# A nanobody against a DUF2513 domain-containing protein

The nanobody covers a set of strands bearing acidic and hydrophobic side chains, together with a neighbouring stretch of helix and loop that presents lysines. This surface belongs to a DUF2513 domain-containing protein from Gammaproteobacteria. Every structure here, and every gain, loss or tie in binding, is computed rather than measured.

Target sequence: MKEYESVEKILHDFSQLEKNNIFPFLREEFGTINTAYLLYQAIDQGVDIYAYLVNGKSIIEFDVSNTDNSISKNEIITVEEYAKTIQGKGKAKLVARNNLNALLKKAITQ

Starting nanobody: QVQLVESGGGLVQAEGSLRLSCLVSGDVFGLGILGWYRQAPGKQREFVARIGSGGTTKYADSVRGRFTISKDNSKKTLYLQMGSLQPEDTAVYYCRLRGAFDYWGQGTQVTVSS

A model of the two together, with the target as the first chain:
């Protein structure tokens, strides 16, 4: 079947994007990187949008071009600023808070 | 249930202005990237503008300087202020919330006459 890629190939391709494009970009933006964890991803027209939790303190959102993997920064906010946006009732906000807390724990123990 | 409901479309003369609104129901406002897209008859849907969690905006080149995206967190509403409208801006305008979820509105028609 040639219509879809295996899970192994998908994971490999993402790992290469991180190594070759995303992590160098993050190092340029933050200098020393102790931790960098994917917070969320969104597919859009011609780009994919990524957000990473960096050093347990900052969240950076950026576009990656589907054509040449070039990266364009959108914004950097603090964990505290992001946490305010995900407060409130509802399952989706609870899931977002649980995910953030899990990544923060990983950042501390590294 | 999550719904995105656009309003504010209509007929306007060239060089005129309109303000579009998108009310986000459900507890998802703030969980992603809010944006506006448009589709003219016979064309592919295209990006217009988006606004991030921290308020940073991005625009298609064709609307930069003429359109302004904003949001009001307390009203759970996304806005598009459209100025200096041209016939080429005629389209159905869609609101989108994109992140862990992908939600679209039904669209609102904007028609710009000469």
């Amino acid at each position: 079947m040639k219509e879809y890629e295996s899970v192994e190939k998908i994971l490999h391709d993402f790992s290469q994007l991180e190594k070759n494009n995303i992590f160098p970009f993050l190092r340029e933006e933050f200098g020393t990187i102790n931790t960098a964890y994917l917070l969320y991803q969104a597919i859009d027209q011609g780009v994919d949008i990524y957000a990473y939790l960096v050093n347990g303190k900052s969240i950076i959102e950026f576009d990656v071009s589907n054509t040449d993997n070039s990266i364009s920064k959108n914004e950097i906010i603090t964990v505290e600023e992001y946490a305010k946006t995900i407060q409130g009732k509802g399952k989706a906000k609870l899931v977002a808070r649980n995910n953030l807390n899990a990544l923060l724990k990983k950042a501390i123990t590294q | 249930q999550v719904q995105l409901v656009e309003s504010g479309g209509g007929l306007v003369q060239a060089e005129g202005s309109l303000r579009l609104s998108c009310l986000v129901s459900g507890d998802v406002f703030g969980l992603g990237i809010l944006g506006w897209y448009r589709q003219a008859p016979g064309k592919q849907r295209e990006f217009v503008a988006r606004i991030g969690s921290g308020g940073t905006t991005k625009y298609a080149d064709s609307v930069r300087g003429r359109f302004t995206i904003s949001k009001d967190n307390s009203k759970k509403t996304l806005y598009l202020q459209m100025g200096s409208l041209q016939p080429e801006d005629t389209a159905v305008y869609y609101c989108r919330l994109r992140g862990a979820f992908d939600y679209w509105g039904q669209g609102t028609q904007v028609t710009v006459s000469s």

Numbering runs sequentially along each chain, without an antibody numbering scheme. Each trial makes substitutions in the parent, meaning the best nanobody so far.

## 1. D102F

Benchmarked against the parent, the D102F variant ranks far lower for predicted binding. D102 in CDR3 has no lasting contact with the target, yet with phenylalanine the complex cannot be modelled confidently. The contacts do not explain the loss.

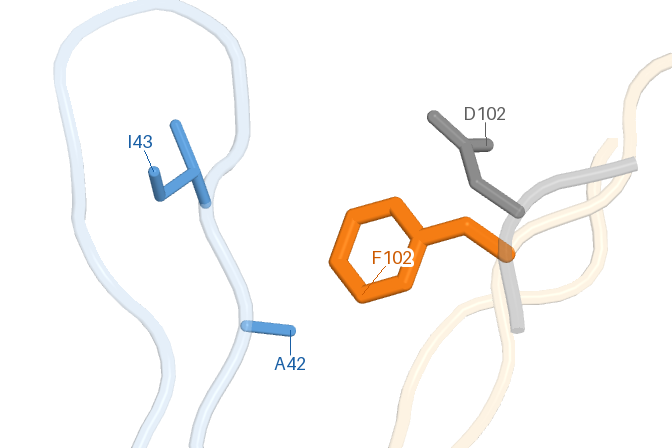
D102F near target A42 and I43, with the old side chain gray, the new one orange and target residues blue. These views use one predicted model apiece and draw its polar contacts as dashes; the text follows the consensus of the predictions, so the two can differ.

## 2. G52N

Following G52N, the nanobody is predicted to bind much more weakly. G52 in CDR2 only grazes target E75, and the asparagine variant has no reliable binding geometry from which to read a cause.

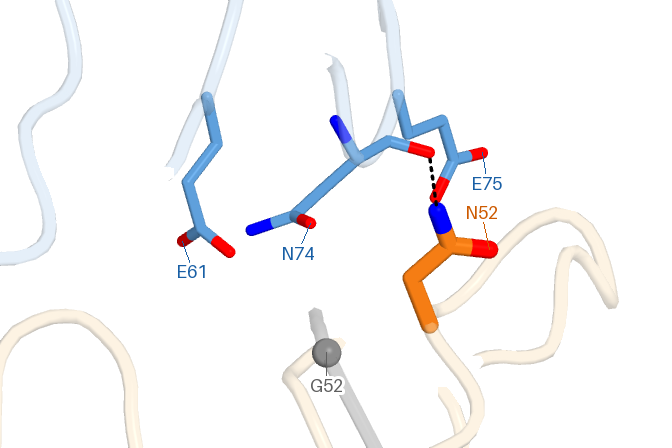
G52N near target E61, N74 and E75.

## 3. I33T

In the model, I33T leaves binding essentially as it was, so the parent stays. I33 in CDR1 rests against target I49 and E61, whereas threonine hydrogen-bonds to E61. Binder R98 picks up contact with I49, possibly compensating for the lost packing.

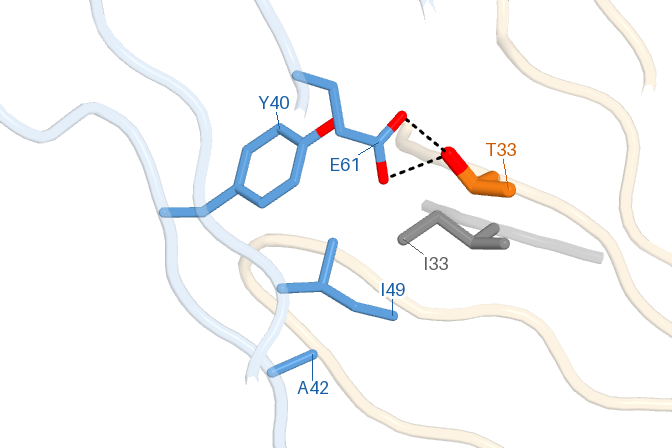
I33T among target Y40, A42, I49 and E61.

## 4. G52Y+R98M

With G52Y+R98M included, the nanobody is expected to outbind the parent, and it becomes the new parent. Tyrosine reaches across target I49 and N74 and hydrogen-bonds to D63. In CDR3, methionine keeps the arginine's contact with target A42 but gives up its packing and backbone hydrogen bond at I43. The added aromatic surface may outweigh these losses and some lost CDR2 hydrogen bonds, though neither substitution is tested alone.

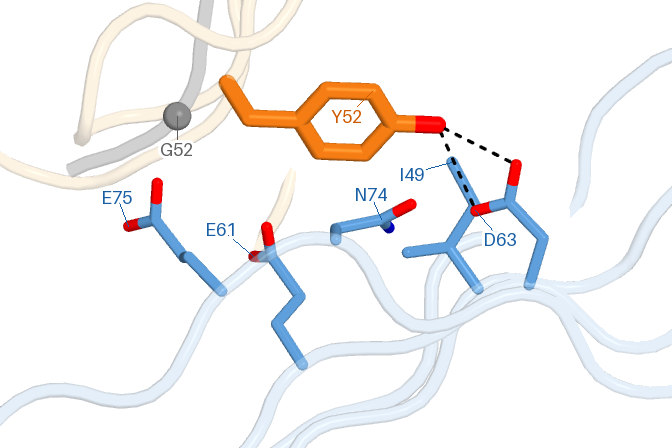
G52Y with target I49, E61, D63, N74 and E75.

## 5. D27Y+G30S

Introduced into CDR1, D27Y+G30S lowers the predicted affinity. D27 forms a salt bridge with target K93, while tyrosine merely brushes T85. Serine loses the faint contact that G30 has with T85. The missing charge pair is one candidate cause, but the two effects cannot be separated.

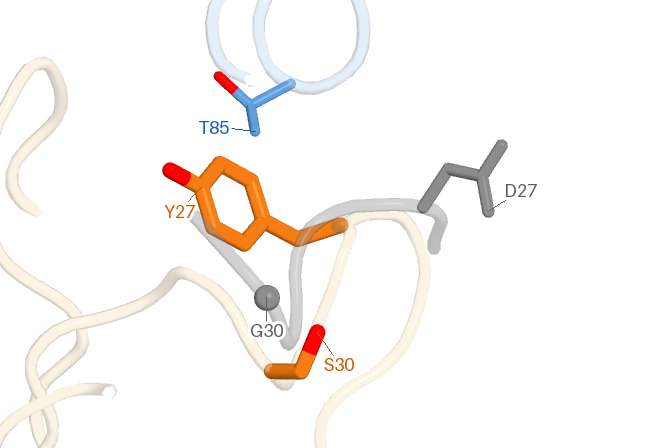
D27Y+G30S near target T85, with the old binder laid onto the new pose.

## 6. I33Y+R50Q

Against the parent, I33Y+R50Q ranks far lower for computed binding, and no dependable pose emerges. In the parent, I33 and the CDR2 residue R50 both lie against target I49, and R50 pairs with target D44. Glutamine cannot supply that charge, and tyrosine may be too bulky at position 33.

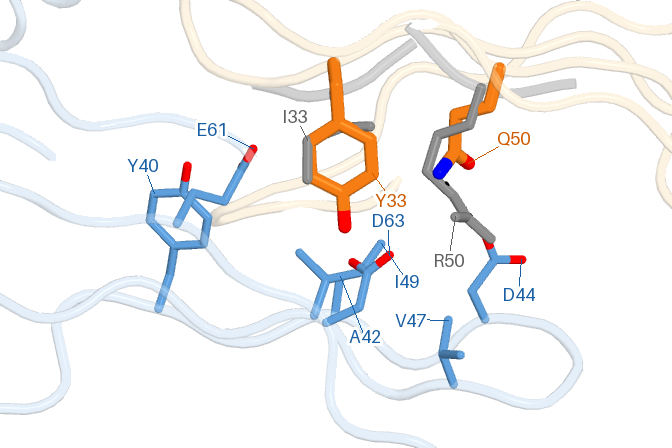
I33Y+R50Q near target D44, I49, E61 and D63.

## 7. I33T

Following I33T, now in the parent carrying Y52 and M98, modelled binding is weaker. Threonine again trades packing on target I49 and E61 for a hydrogen bond to E61. This time residue 98 gains no contact with I49, which may explain why a substitution that was neutral earlier now has a cost.

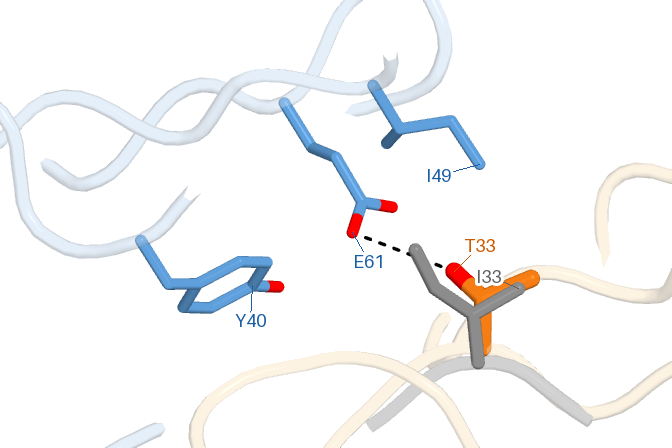
I33T beside target Y40, I49 and E61.

## 8. A100W

A100W boosts predicted binding greatly and is carried forward. Alanine in CDR3 scarcely reaches target Y40. Tryptophan lies against target L39, Y40, A96 and N99 and hydrogen-bonds to Y82, so it probably fills an underused patch between strand and helix, with a ring that offers both nonpolar surface and a hydrogen-bond donor. CDR2 also gains hydrogen bonds to target E61 and E75.

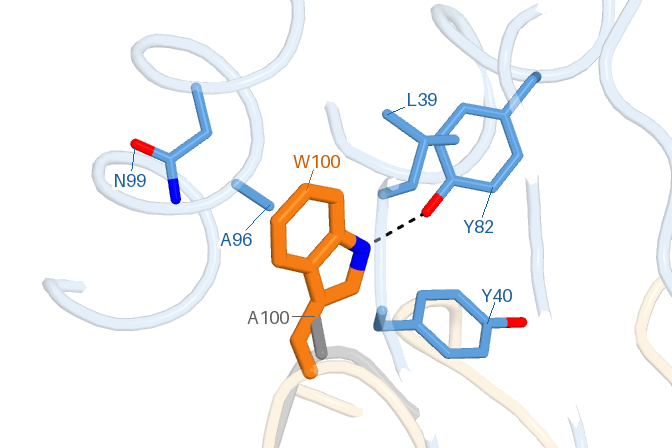
A100W with target L39, Y40, Y82, A96 and N99.

## 9. T56K+G99I

With T56K+G99I, the nanobody is expected to fall far short of the parent. T56 in CDR2 hydrogen-bonds to target N74 and E75, whereas lysine bonds to S72 and leans on N74, leaving E75. In CDR3, isoleucine loses the light contact of G99 with target Y40, Q41 and A42. Binder S53 and G55 also lose hydrogen bonds, suggesting that CDR2 sits less well.

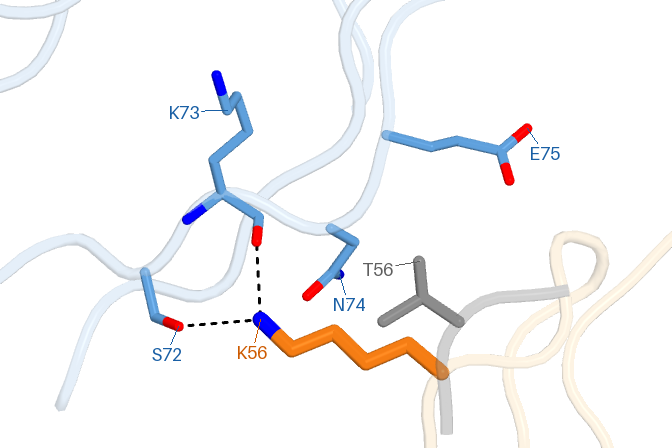
T56K beside target S72, K73, N74 and E75.

## 10. D27K+V28Y

Introduced into CDR1, D27K+V28Y roughly conserves the predicted affinity and is not kept. Lysine rests on target G90, giving up the aspartate's bonds to K89 and K93. Tyrosine packs against target A92, which valine only skims, and the binder's G26 backbone bonds to K93. The salt bridge thus appears replaceable.

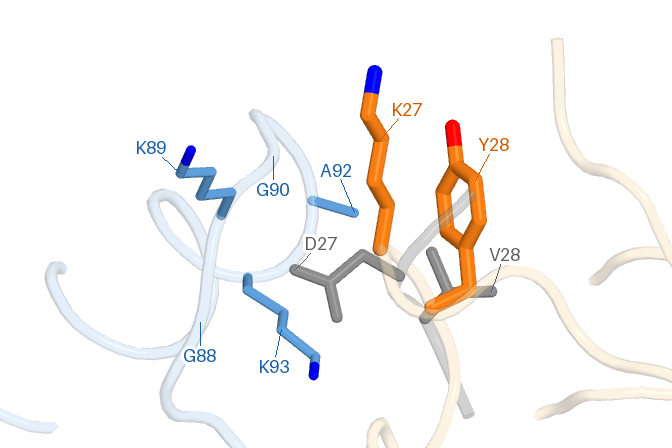
D27K+V28Y near target K89, G90, A92 and K93.

## 11. L31W+Y52H

Benchmarked against the parent, L31W+Y52H ranks far lower for modelled binding. Tryptophan in CDR1 retains the leucine's contacts with target I86, A92 and K93 and adds A96. Histidine keeps target N74 but exchanges I49 and D63 for E61, while binder S53 and G55 lose hydrogen bonds. Either substitution could be responsible, and a wider contact surface at position 31 does not rescue the pair.

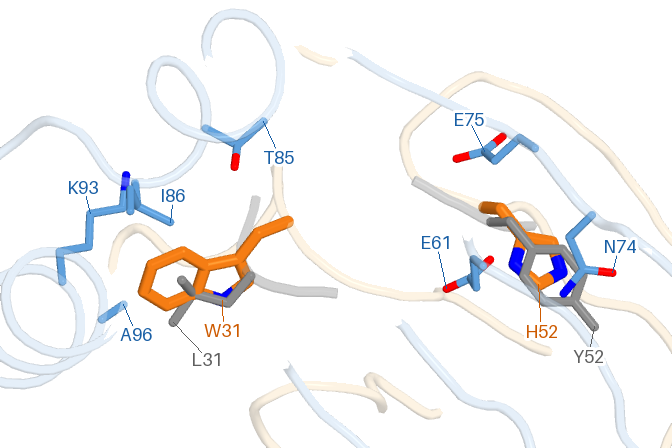
L31W+Y52H with target E61, N74, I86, K93 and A96.

## 12. L31Q+R50N

Following L31Q+R50N, predicted binding is much weaker. Glutamine touches the same target residues as leucine but brings a polar amide to a largely nonpolar site. Asparagine, short and neutral, loses the salt bridges of R50 to target D44 and D63, and binder Y52 lets go of I49 and D63. Both substitutions plausibly contribute.

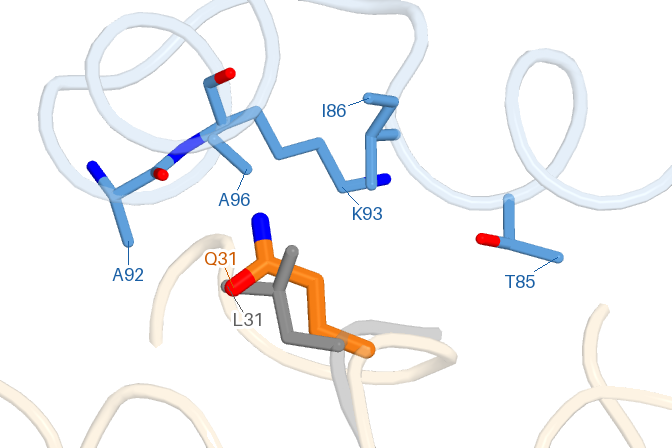
L31Q among target T85, I86, A92, K93 and A96.

## 13. Y52S+T56G

Y52S+T56G improves computed binding and gives the new parent. Serine surrenders the tyrosine's contacts with target I49, D63 and N74, instead hydrogen-bonding to E61 and touching E75. Glycine keeps only the threonine's backbone bond to E75. Elsewhere, binder G30 bonds to target T85, I33 regains E61 and S53 meets Y82. Together, the smaller residues may let the loops settle more closely.

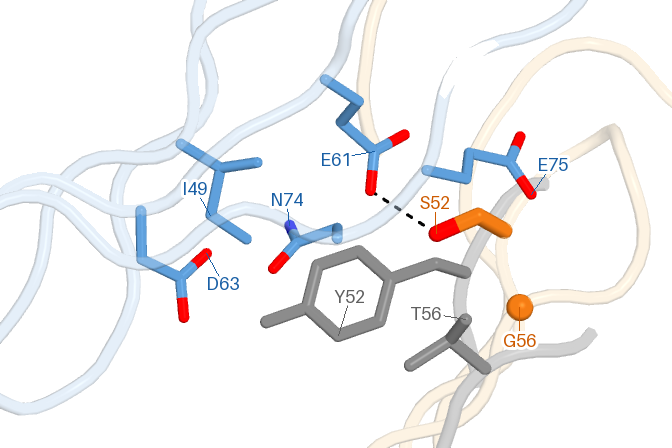
Y52S+T56G with target I49, E61, D63, N74 and E75.

## 14. G55V+W100Y

With G55V+W100Y, the nanobody is expected to track the parent closely, and the parent is retained. Valine preserves the backbone bond from position 55 to target E75. Tyrosine keeps the tryptophan's contacts with target Y40 and Y82 but not those with L39, A96 and N99, suggesting that the aromatic neighbours matter most here.

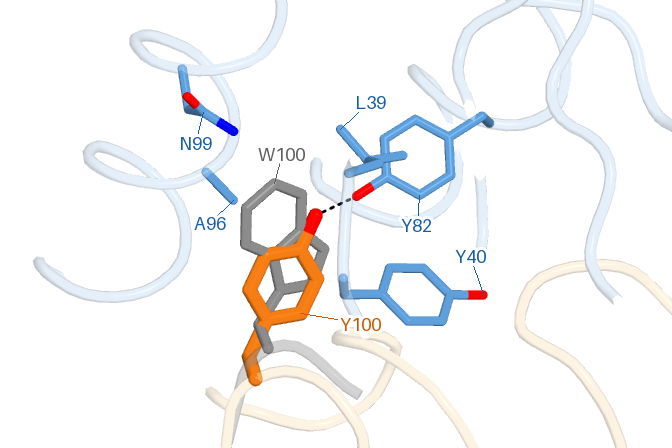
W100Y with target L39, Y40, Y82, A96 and N99.

## 15. G32H+Y103L

Introduced together, G32H+Y103L leaves the predicted affinity about level and is not adopted. Where glycine in CDR1 hardly meets target Y40, histidine packs against Y40 and Y82 and hydrogen-bonds to the latter. Leucine in CDR3 drops the tyrosine's marginal contact with target A92. Hydrogen bonds lost by binder D27 and G30 may cancel the gains.

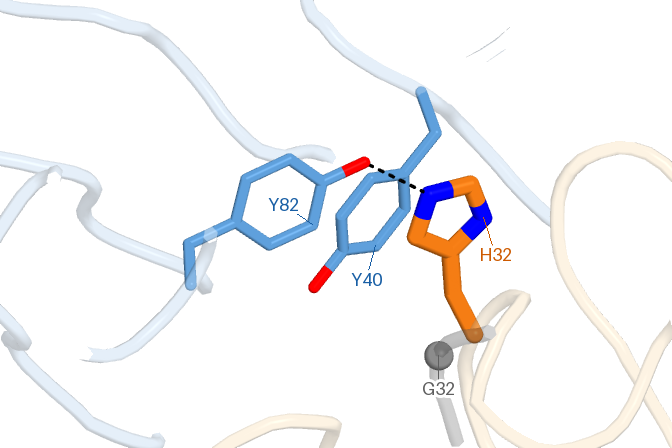
G32H beside target Y40 and Y82.

## 16. G54V+G55K

Against the parent, G54V+G55K ranks lower for predicted binding. Both CDR2 positions keep their backbone bonds to target E75, and valine adds packing on I77 and E81. However, binder D27 loses its bonds to target K89, G90 and K93. Similar losses are tolerated in trial 14, so strain from replacing both glycines is a possible, unproven cause.

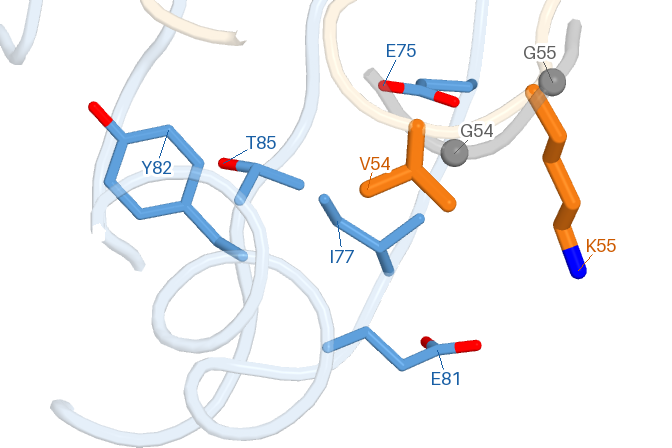
G54V+G55K near target E75, I77, E81, Y82 and T85.

## What the target wants from a binder

The best design comes from trial 13 and differs from the start by G52S+T56G+R98M+A100W. Its predicted binding is far better, and its interface is modelled with confidence.

Final nanobody: QVQLVESGGGLVQAEGSLRLSCLVSGDVFGLGILGWYRQAPGKQREFVARISSGGGTKYADSVRGRFTISKDNSKKTLYLQMGSLQPEDTAVYYCRLMGWFDYWGQGTQVTVSS

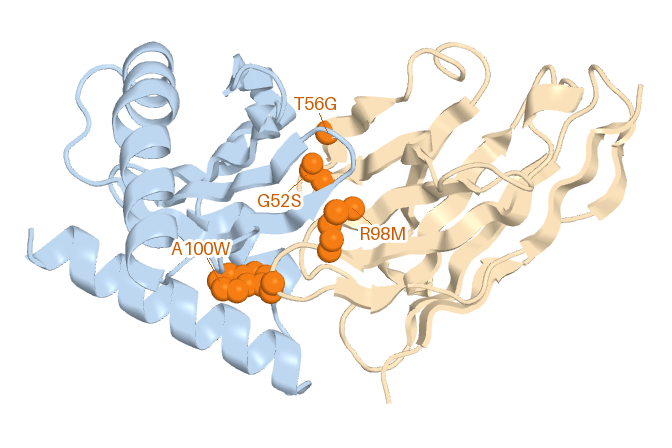
The final complex, with the target pale blue, the binder pale orange and side chains that differ from the start as orange spheres.

The predictions most clearly favor a large aromatic residue at binder position 100 that packs on target Y40 and hydrogen-bonds to Y82. Tryptophan gives the only gain traced to a single substitution, and tyrosine does about as well alongside G55V. Around it, the favored design keeps nonpolar side chains: L31 against target I86 and A92, I33 against I49, M98 against A42, and F101 against A92 and V95.

The acidic strands are met by positive charges, with binder R50, K58 and R96 pairing with target D44 and D63. Both variants that replace R50 fare far worse, although each carries another substitution. In CDR2, the predictions favor serine at 52 together with glycine at 56, in a loop of small residues whose backbone bonds to target E75. The salt bridge from binder D27 to target K93 seems more negotiable.

The predictions argue against D102F and G52N, against I33T once Y52 and M98 are present, and against the tested pairs that replace L31 or that enlarge positions 54 and 55, or 56 and 99, together. On this surface, a new contact is often accompanied by losses elsewhere, so each substitution has to be judged across the whole interface.